Biochemist: Which surface of the target, 30S ribosomal protein S8 from Pucciniales, does this nanobody cover?

The target is: MSRRIIRPSLPYDLCAHLQNSARSRFRTVPVPSSALNLSLLSILLDQGFISSLTRGTTKAPDPVGFLASPISQRRLWIEHKFRDEQPVLRAAKLVSKPSLRVYKDRELLTRFISQQLTLGEICVVRSIDGQFLWEAREALKHLDNQQSIEVICRVSS

The starting binder is: EVQLVESGGGLVKPGGSLRLSCAASGFSVSTRAVAWFRQAPGKEREFVSAIDVVGSIKYADSVKGRFTISRDNAKNSLYLQMNSLRAEDTAVYYCARNSFGFNLSSEGSYFYWGQGTLVTVSS

Folding the sequences together gives this model.
């Protein structure tokens, strides 16, 4: 075995794809269906970076076709949101990387949000047990003072 | 700001039907996973059913084929149609909104809960 990885996956392909498709001004784009992708895209939908999220096939948004498709061919279809002819989602950049995971406790996360995020920028974070993916401000509502959280990515307009 | 208000509970005979409603405010039921849980007297709260952002549905094995979860985005409401009710379905039923937890059947994935509505199945 050339490599063995036992750790939570990171959304590097999704982040790159979202940023590249927005830059290219594609309106409707597919991504592979996965629990991580669904959760991250659900946050983006909730936060207003994309305008829709739909199950589909490799060819189109198609919730019925999704269920009939093999898992490898299942897609989540998103629509980019545009404001004043510019994409709302302009950047999606990893903070945690496979070679260096980034963790912050409640105090450090609070300072990161106040000092490093711009207006309208969000940060996506993940619980240490890997069971939750949150927007960082929502995560602060649920963290104890000594709990740490993984900082996954920044998404900005 | 997030509120969930259950209604529709009551007393019903075995084999009967009941429809529960959950009115949501402070968020859209179309952009968050939402679920029903129940807690019988003297027992831990257990998962009943969930529907995610893209419409995928999960049921507990004990209710499959008898209960149907649905949502109405225009009314911002979640529903649970309960058919073929049994005595063991007697419980307080809770509506909950997912906090983007990956396991939709885990109560730990939900930080926002209604106050519950009592369903009693008794002859």
């Amino acid at each position: 075995m050339s490599r063995r990885i036992i750790r939570p996956s990171l959304p590097y392909d999704l982040c790159a794809h979202l940023q590249n498709s927005a830059r290219s001004r594609f309106r409707t784009v597919p991504v592979p269906s996965s629990a991580l992708n669904l959760s991250l895209l659900s946050i983006l939908l909730d936060q207003g970076f994309i305008s829709s999220l739909t199950r589909g096939t490799t060819k189109a948004p198609d919730p019925v076709g999704f269920l009939a498709s093999p898992i490898s061919q299942r897609r989540l279809w998103i629509e980019h949101k545009f404001r004043d002819e510019q994409p709302v989602l302009r950047a999606a950049k990893l903070v945690s990387k496979p070679s260096l995971r980034v963790y912050k406790d409640r105090e450090l996360l609070t300072r990161f949000i106040s000092q490093q995020l711009t207006l309208g920028e969000i940060c996506v974070v993940r619980s240490i047990d890997g069971q939750f993916l949150w927007e960082a401000r929502e995560a602060l509502k649920h963290l104890d003072n000594q709990q740490s959280i993984e900082v996954i990515c920044r998404v900005s307009s | 700001e997030v509120q969930l208000v259950e209604s529709g509970g009551g007393l019903v005979k075995p084999g009967g039907s009941l429809r529960l409603s959950c009115a949501a405010s402070g968020f859209s039921v179309s952009t968050r996973a939402v679920a029903w849980f129940r807690q019988a007297p003297g027992k831990e709260r257990e998962f009943v059913s969930a529907i995610d952002v893209v419409g995928s549905i999960k049921y507990a094995d004990s209710v499959k084929g008898r209960f149907t979860i649905s949502r109405d985005n225009a009314k911002n409401s979640l529903y649970l149609q309960m058919n073929s009710l049994r005595a063991e379905d007697t419980a307080v039923y809770y509506c909950a909104r997912n906090s983007f937890g990956f396991n939709l059947s885990s109560e730990g994935s939900y930080f926002y809960w209604g106050q519950g509505t009592l369903v009693t199945v008794s002859s």

Structural biologist: It covers a target helix from A35 to D46, a strand from L53 to R55, and the stretch from G130 to H142. Numbering is sequential along each chain and follows no antibody scheme. All structures and outcomes here come from comparing computed interfaces, not from measurement. The parent is the best design so far, and substitutions are always in the binder.

Biochemist: What happens with F to L at position 100, F to D at 111 and Y to S at 112?

Structural biologist: In CDR3, F100 rests on target S42 and I43, F111 on target F132, W134 and H142, and Y112 on H142. The variant is predicted to bind worse. Its placement is uncertain, but removing three aromatic rings plausibly costs packing.

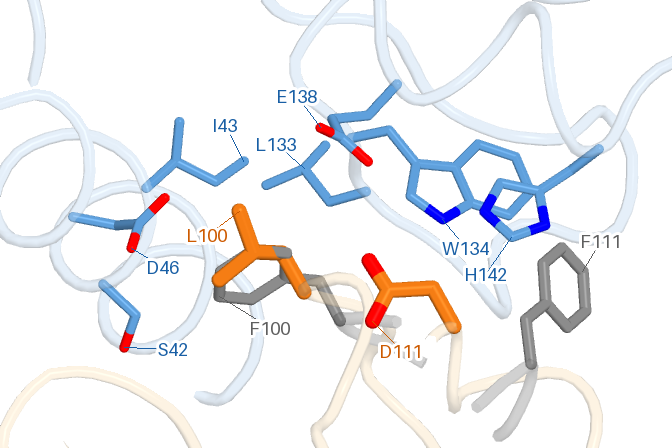
F to L at position 100 and F to D at 111 near target I43 and W134, with old side chains gray, new ones orange and target residues blue. In every panel, a dashed line is a polar contact in that particular model; the text counts only contacts that most of the models share.

Biochemist: And R to K at position 32, with G to W at 108?

Structural biologist: R32 in CDR1 forms salt bridges with target D46 and E138, while G108 in CDR3 grazes target F132. Predicted binding is much weaker. No reliable arrangement emerges, so I cannot separate lysine's shorter reach from tryptophan's bulk.

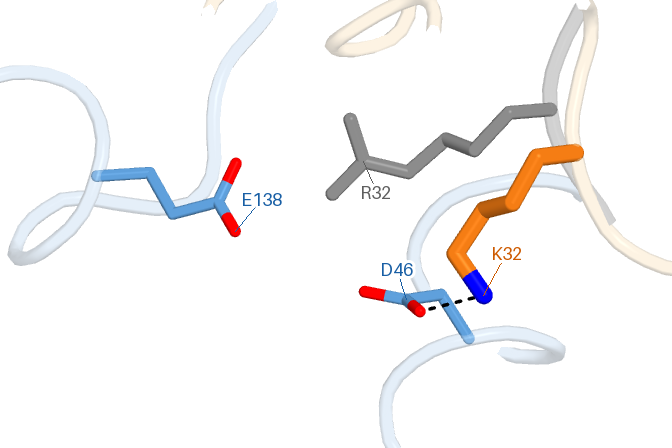
R to K at position 32, with target D46 and E138.

Biochemist: What about V to Q at position 54?

Structural biologist: V54 in CDR2 nestles against target L38, L53 and R55, with a backbone hydrogen bond to R55. Predicted affinity decreases sharply. The new contacts are unresolved, though a longer, polar side chain probably suits this leucine-lined patch poorly.

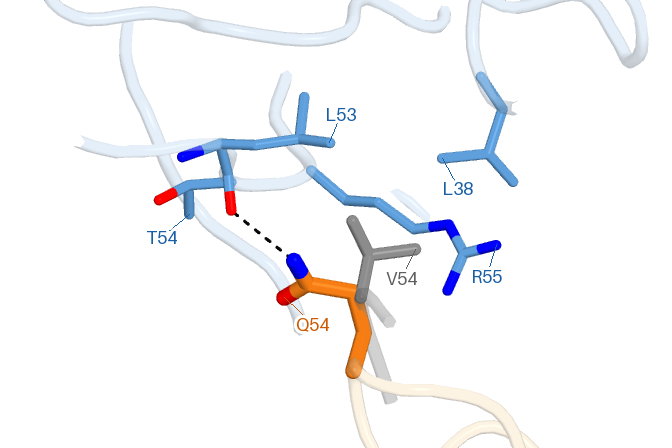
V to Q at position 54, with target L38, L53 and R55.

Biochemist: How does R to K at position 97 fare?

Structural biologist: R97 in CDR3 makes a salt bridge with target E138. The substitution is predicted to be strongly deleterious, and the binder has no dependable placement. Lysine keeps the charge, so arginine's reach and forked hydrogen-bonding head seem to matter.

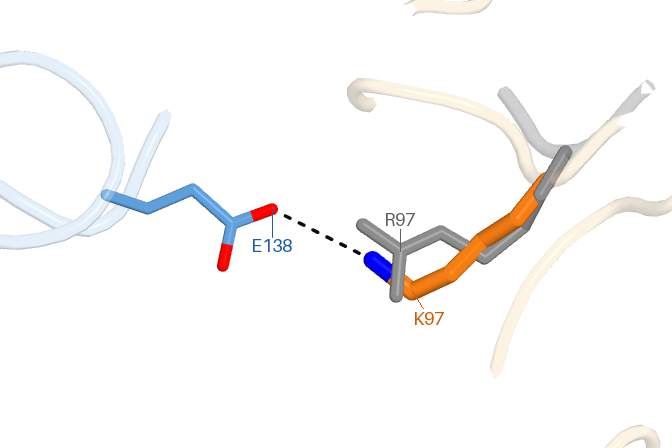
R to K at position 97, with target E138.

Biochemist: And V to I at position 54?

Structural biologist: The valine sits among target L38, L53 and R55. Isoleucine is predicted to diminish binding, though less than glutamine. The geometry is uncertain, but a penalty for one extra carbon suggests a tight fit.

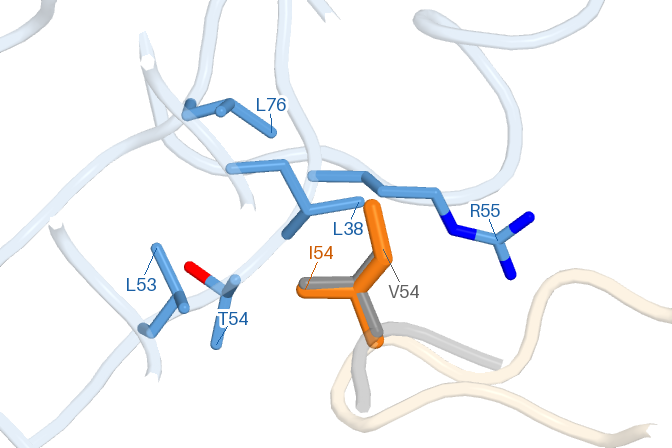
V to I at position 54, with target L38, L53, R55 and L76.

Biochemist: What of S to D at position 56, S to W at 109 and F to T at 111?

Structural biologist: S56 in CDR2 hydrogen-bonds to target R55, S109 in CDR3 brushes target F132, and F111 lies against target F132, W134 and H142. This variant is predicted to bind far worse. It has no trustworthy pose; losing the ring at 111 may contribute, but no substitution is isolated.

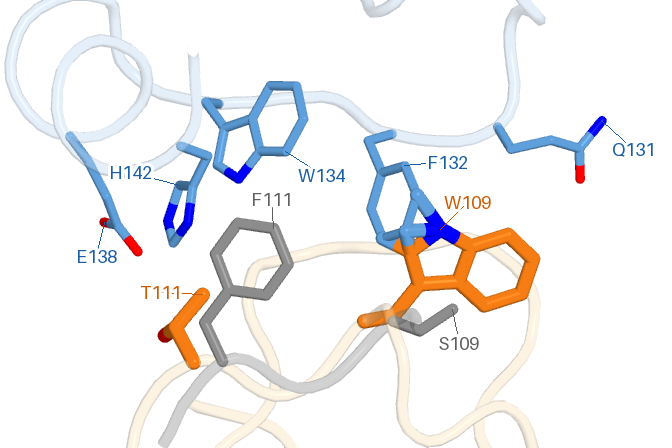
F to T at position 111 and S to W at 109, with target F132, W134 and H142.

Biochemist: How about R to A at position 32, F to V at 102 and S to D at 109?

Structural biologist: R32 pairs with target D46 and E138, and S109 skims target F132. F102 in CDR3 contacts target A35, S39, G130, Q131 and L133. Predicted affinity decreases greatly. The complex is poorly defined, so lost salt bridges, reduced packing and the added negative charge all remain possible causes.

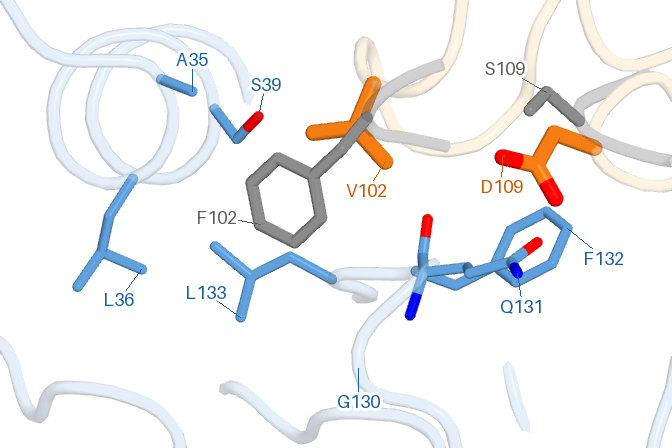
F to V at position 102 and S to D at 109, laid onto the parent's pose near target A35, Q131 and F132.

Biochemist: And G to W at position 55, with F to K at 100?

Structural biologist: G55 in CDR2 only just reaches target R55. F100 covers target S42 and I43 and pairs its backbone with target L133. The combination is predicted to be highly deleterious. Without a credible pose, I can only suspect a buried charge or crowding where glycine was.

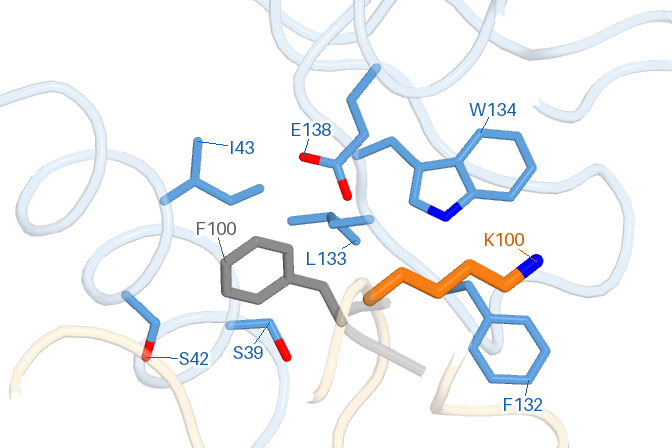
F to K at position 100, with target S42, I43 and L133.

Biochemist: What does F to L at position 100 do alone?

Structural biologist: It removes the ring lying on target S42 and I43, and predicted binding is weaker. Leucine's contacts cannot be assigned, but hydrophobicity alone appears insufficient here; a broad, flat side chain probably fits better.

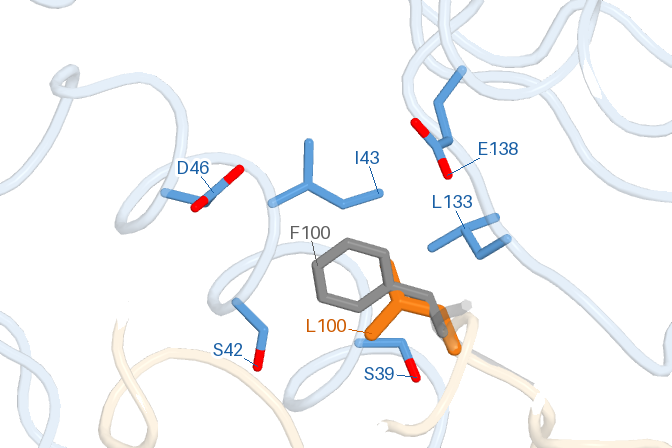
F to L at position 100, with target S39, S42 and I43.

Biochemist: What about F to P at position 102, with G to S at 108?

Structural biologist: F102 spans target A35, S39, G130, Q131 and L133, bonding backbone to backbone with Q131, while G108 grazes target F132. The variant is predicted to bind worse. P102 keeps only the packing against Q131, and S108 still grazes F132. Proline lacks an amide hydrogen, which may explain the missing backbone bond.

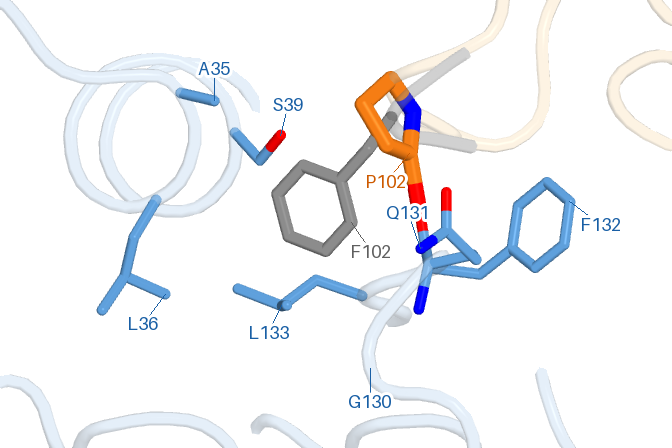
F to P at position 102, with target A35, S39 and Q131.

Biochemist: And G to S at position 108 by itself?

Structural biologist: The glycine has only marginal contact with target F132. Serine is predicted to be beneficial, and this variant becomes the parent. Its contact is equally marginal, so that does not explain the gain. The result does point to proline as the liability in the previous pair.

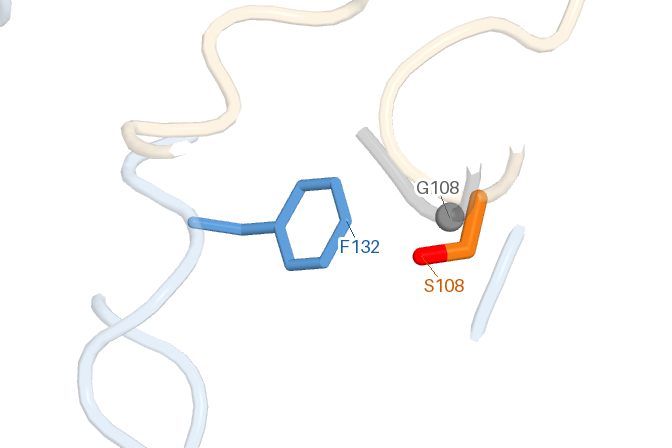
G to S at position 108, with target F132.

Biochemist: What follows from R to Y at position 32, F to L at 102 and S to P at 109?

Structural biologist: In this parent, R32 bridges target D46 and E138, F102 contacts target A35, L36, S39, G130 and Q131, and S109 rests on target F132. Predicted affinity increases, and all three substitutions carry forward.

Y32 lies against target D46 and hydrogen-bonds to it. L102 touches target A35, L36, Q131 and F132, keeping the backbone bond to Q131, and P109 stays on F132. New hydrogen bonds join binder S99, the F100 backbone and Y112 to target W134, S39 and E138, respectively. CDR3 may be seated better, though no single substitution can take the credit.

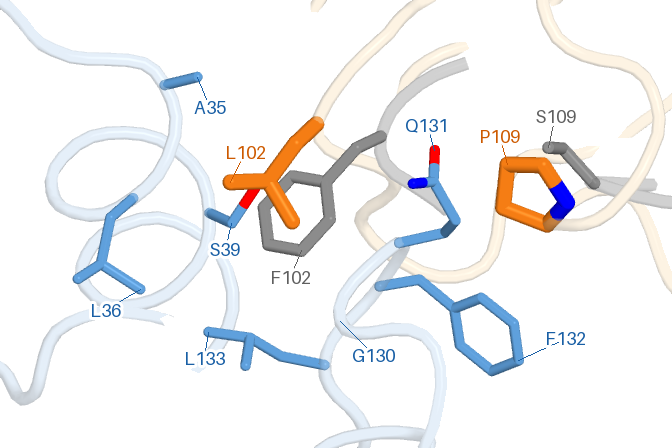
F to L at position 102 and S to P at 109, with target A35, L36, Q131 and F132.

Biochemist: How about G to A at position 101, S to R at 108 and Y to R at 112?

Structural biologist: In CDR3, G101 and S108 lightly touch target Q131 and F132, with G101 also near target S39. Y112 packs and hydrogen-bonds with target E138 and H142. The set is predicted to diminish binding. A101 gains a backbone hydrogen bond to S39, and R108 and R112 form salt bridges with target D129 and E138, respectively. These may not repay the lost tyrosine contacts and binder L102's lost packing on F132.

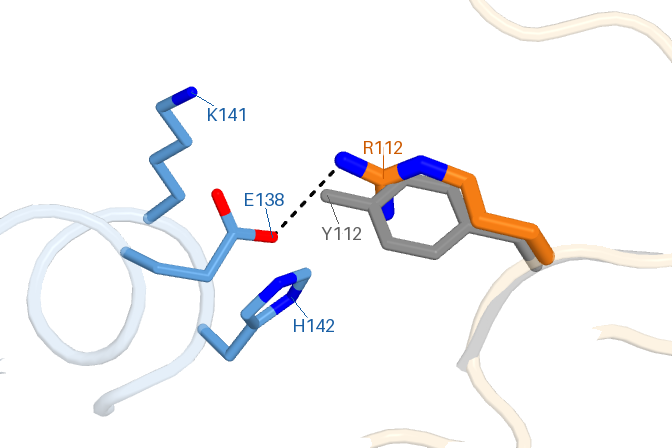
Y to R at position 112, with target E138, K141 and H142.

Biochemist: And V to W at position 54, with S to R at 56?

Structural biologist: V54 fits against target L38, L53, T54 and R55, and S56 hydrogen-bonds to R55. Predicted binding is far weaker, with no settled placement. Tryptophan could overfill the patch, and the new arginine could repel target R55.

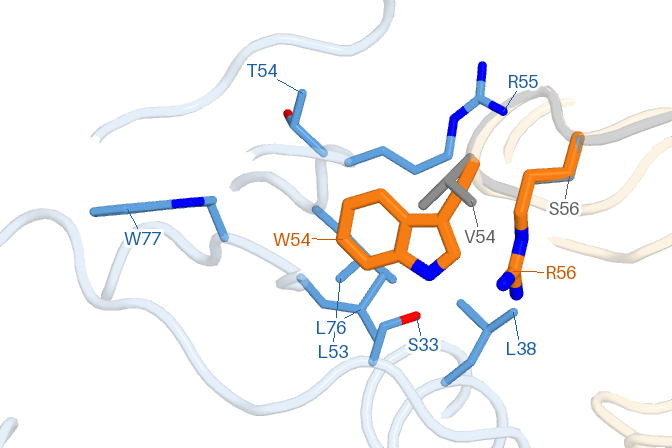
V to W at position 54 and S to R at 56, laid onto the parent's pose near target L38, L53 and R55.

Biochemist: What about D to L at position 52?

Structural biologist: D52 in CDR2 makes only glancing contact with target L38. Leucine is predicted to be strongly deleterious, and the pose becomes uncertain. The contacts do not explain this; perhaps aspartate supports the loop's shape.

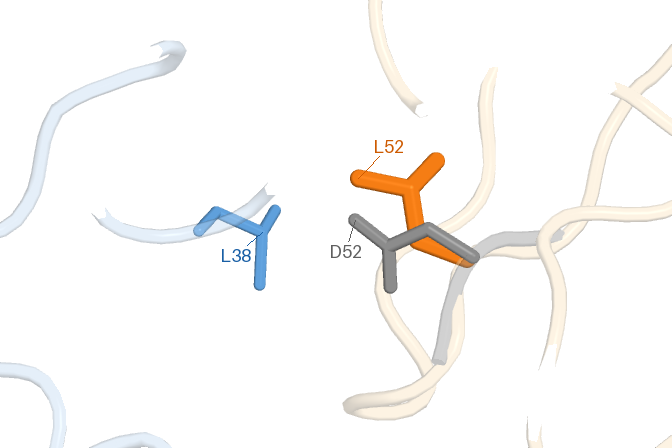
D to L at position 52, laid onto the parent's pose beside target L38.

Biochemist: How do R to Y at position 97 and Y to K at 112 fare?

Structural biologist: Both original residues engage target E138, and Y112 also holds target H142. The variant is predicted to bind much worse. Its contacts are unclear, but a positive charge at 112 apparently cannot replace the original pair.

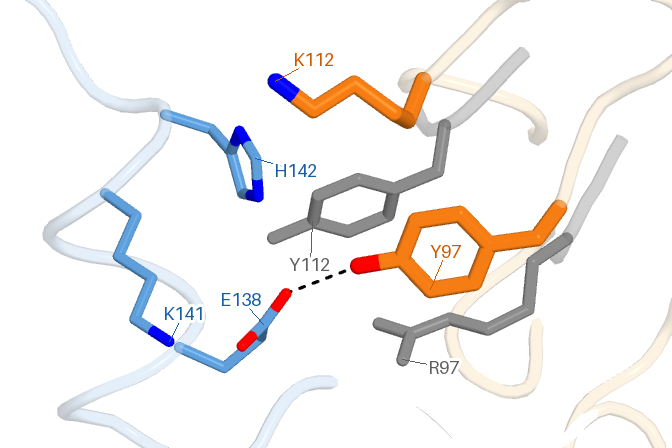
Y to K at position 112 and R to Y at 97, with target E138, K141 and H142.

Biochemist: And Y to P at position 32, with V to L at 54?

Structural biologist: Y32 hydrogen-bonds to target D46, and V54 contacts target L38 and L53 through R55. Predicted affinity decreases steeply. P32 makes no consistent contact, while L54 keeps most of the packing but loses the backbone bond. Binder T31 lets go of target L45 and loses its hydrogen bond to D46, and binder R97 loses its bridge to target E138. Binder D52 gains a salt bridge to target R55 and binder F100 reaches D46, suggesting a shifted interface whose gains fall short.

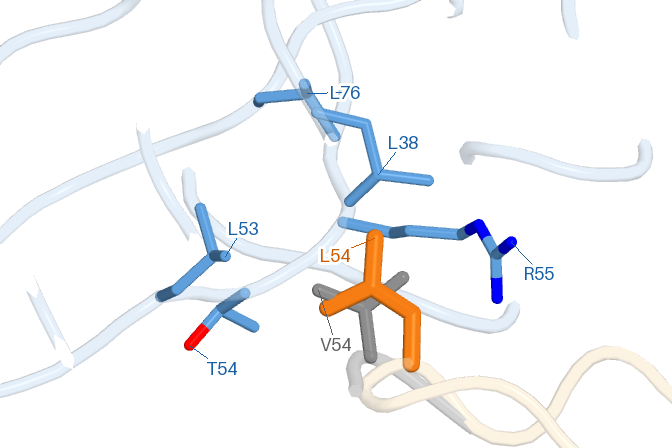
V to L at position 54, with target L38, L53 and R55.

Biochemist: What about F to Y at position 100, with F to H at 111?

Structural biologist: F100 lies on target S39, S42 and I43, and F111 on target F132, W134 and H142. The pair is predicted to boost binding greatly and becomes the parent. Y100 keeps its backbone bonds to target S39 and L133 and adds packing on L133. H111 keeps the same three partners, while binder L102 loses contact with F132. Rings with polar groups may suit these partly polar sites, but neither substitution is isolated.

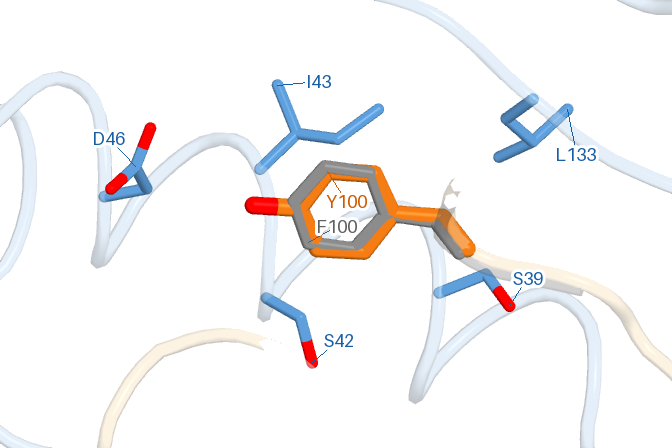
F to Y at position 100, with target S39, S42, I43 and L133.

Biochemist: Which design is best overall?

Structural biologist: That one, with predicted binding far stronger than the start and a confidently modelled interface. It carries Y32, Y100, L102, S108, P109 and H111.

Its sequence is: EVQLVESGGGLVKPGGSLRLSCAASGFSVSTYAVAWFRQAPGKEREFVSAIDVVGSIKYADSVKGRFTISRDNAKNSLYLQMNSLRAEDTAVYYCARNSYGLNLSSESPYHYWGQGTLVTVSS

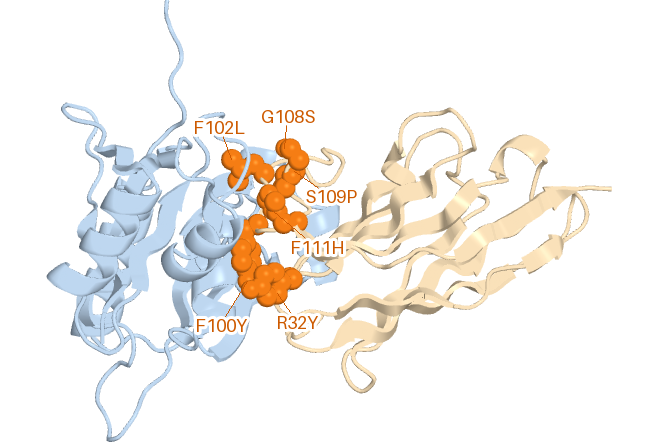
The final complex, with the target pale blue, the binder pale orange and side chains that differ from the start as orange spheres.

Biochemist: So what does this target want from a binder?

Structural biologist: The predictions favor rings in CDR3: Y100 against the target helix and L133, H111 among target F132, W134 and H142, and Y112 at target E138 and H142. Position 97 should keep arginine for E138. Position 102 accepts phenylalanine or, in combination, leucine, both retaining the backbone bond to target Q131. Serine is favored at 108, and P109 fits against F132.

In CDR1, the predictions favor T31 and Y32 hydrogen-bonding to target D46, where a salt bridge is dispensable. In CDR2, they favor compact V54 on the target leucines, S56 at target R55, and keeping D52. They disfavor enlarging position 54, lysine at 97 and leucine at 100. On evidence from combined substitutions, they also disfavor proline at 32 or 102 and trading the rings at 100, 111 or 112 for charged side chains.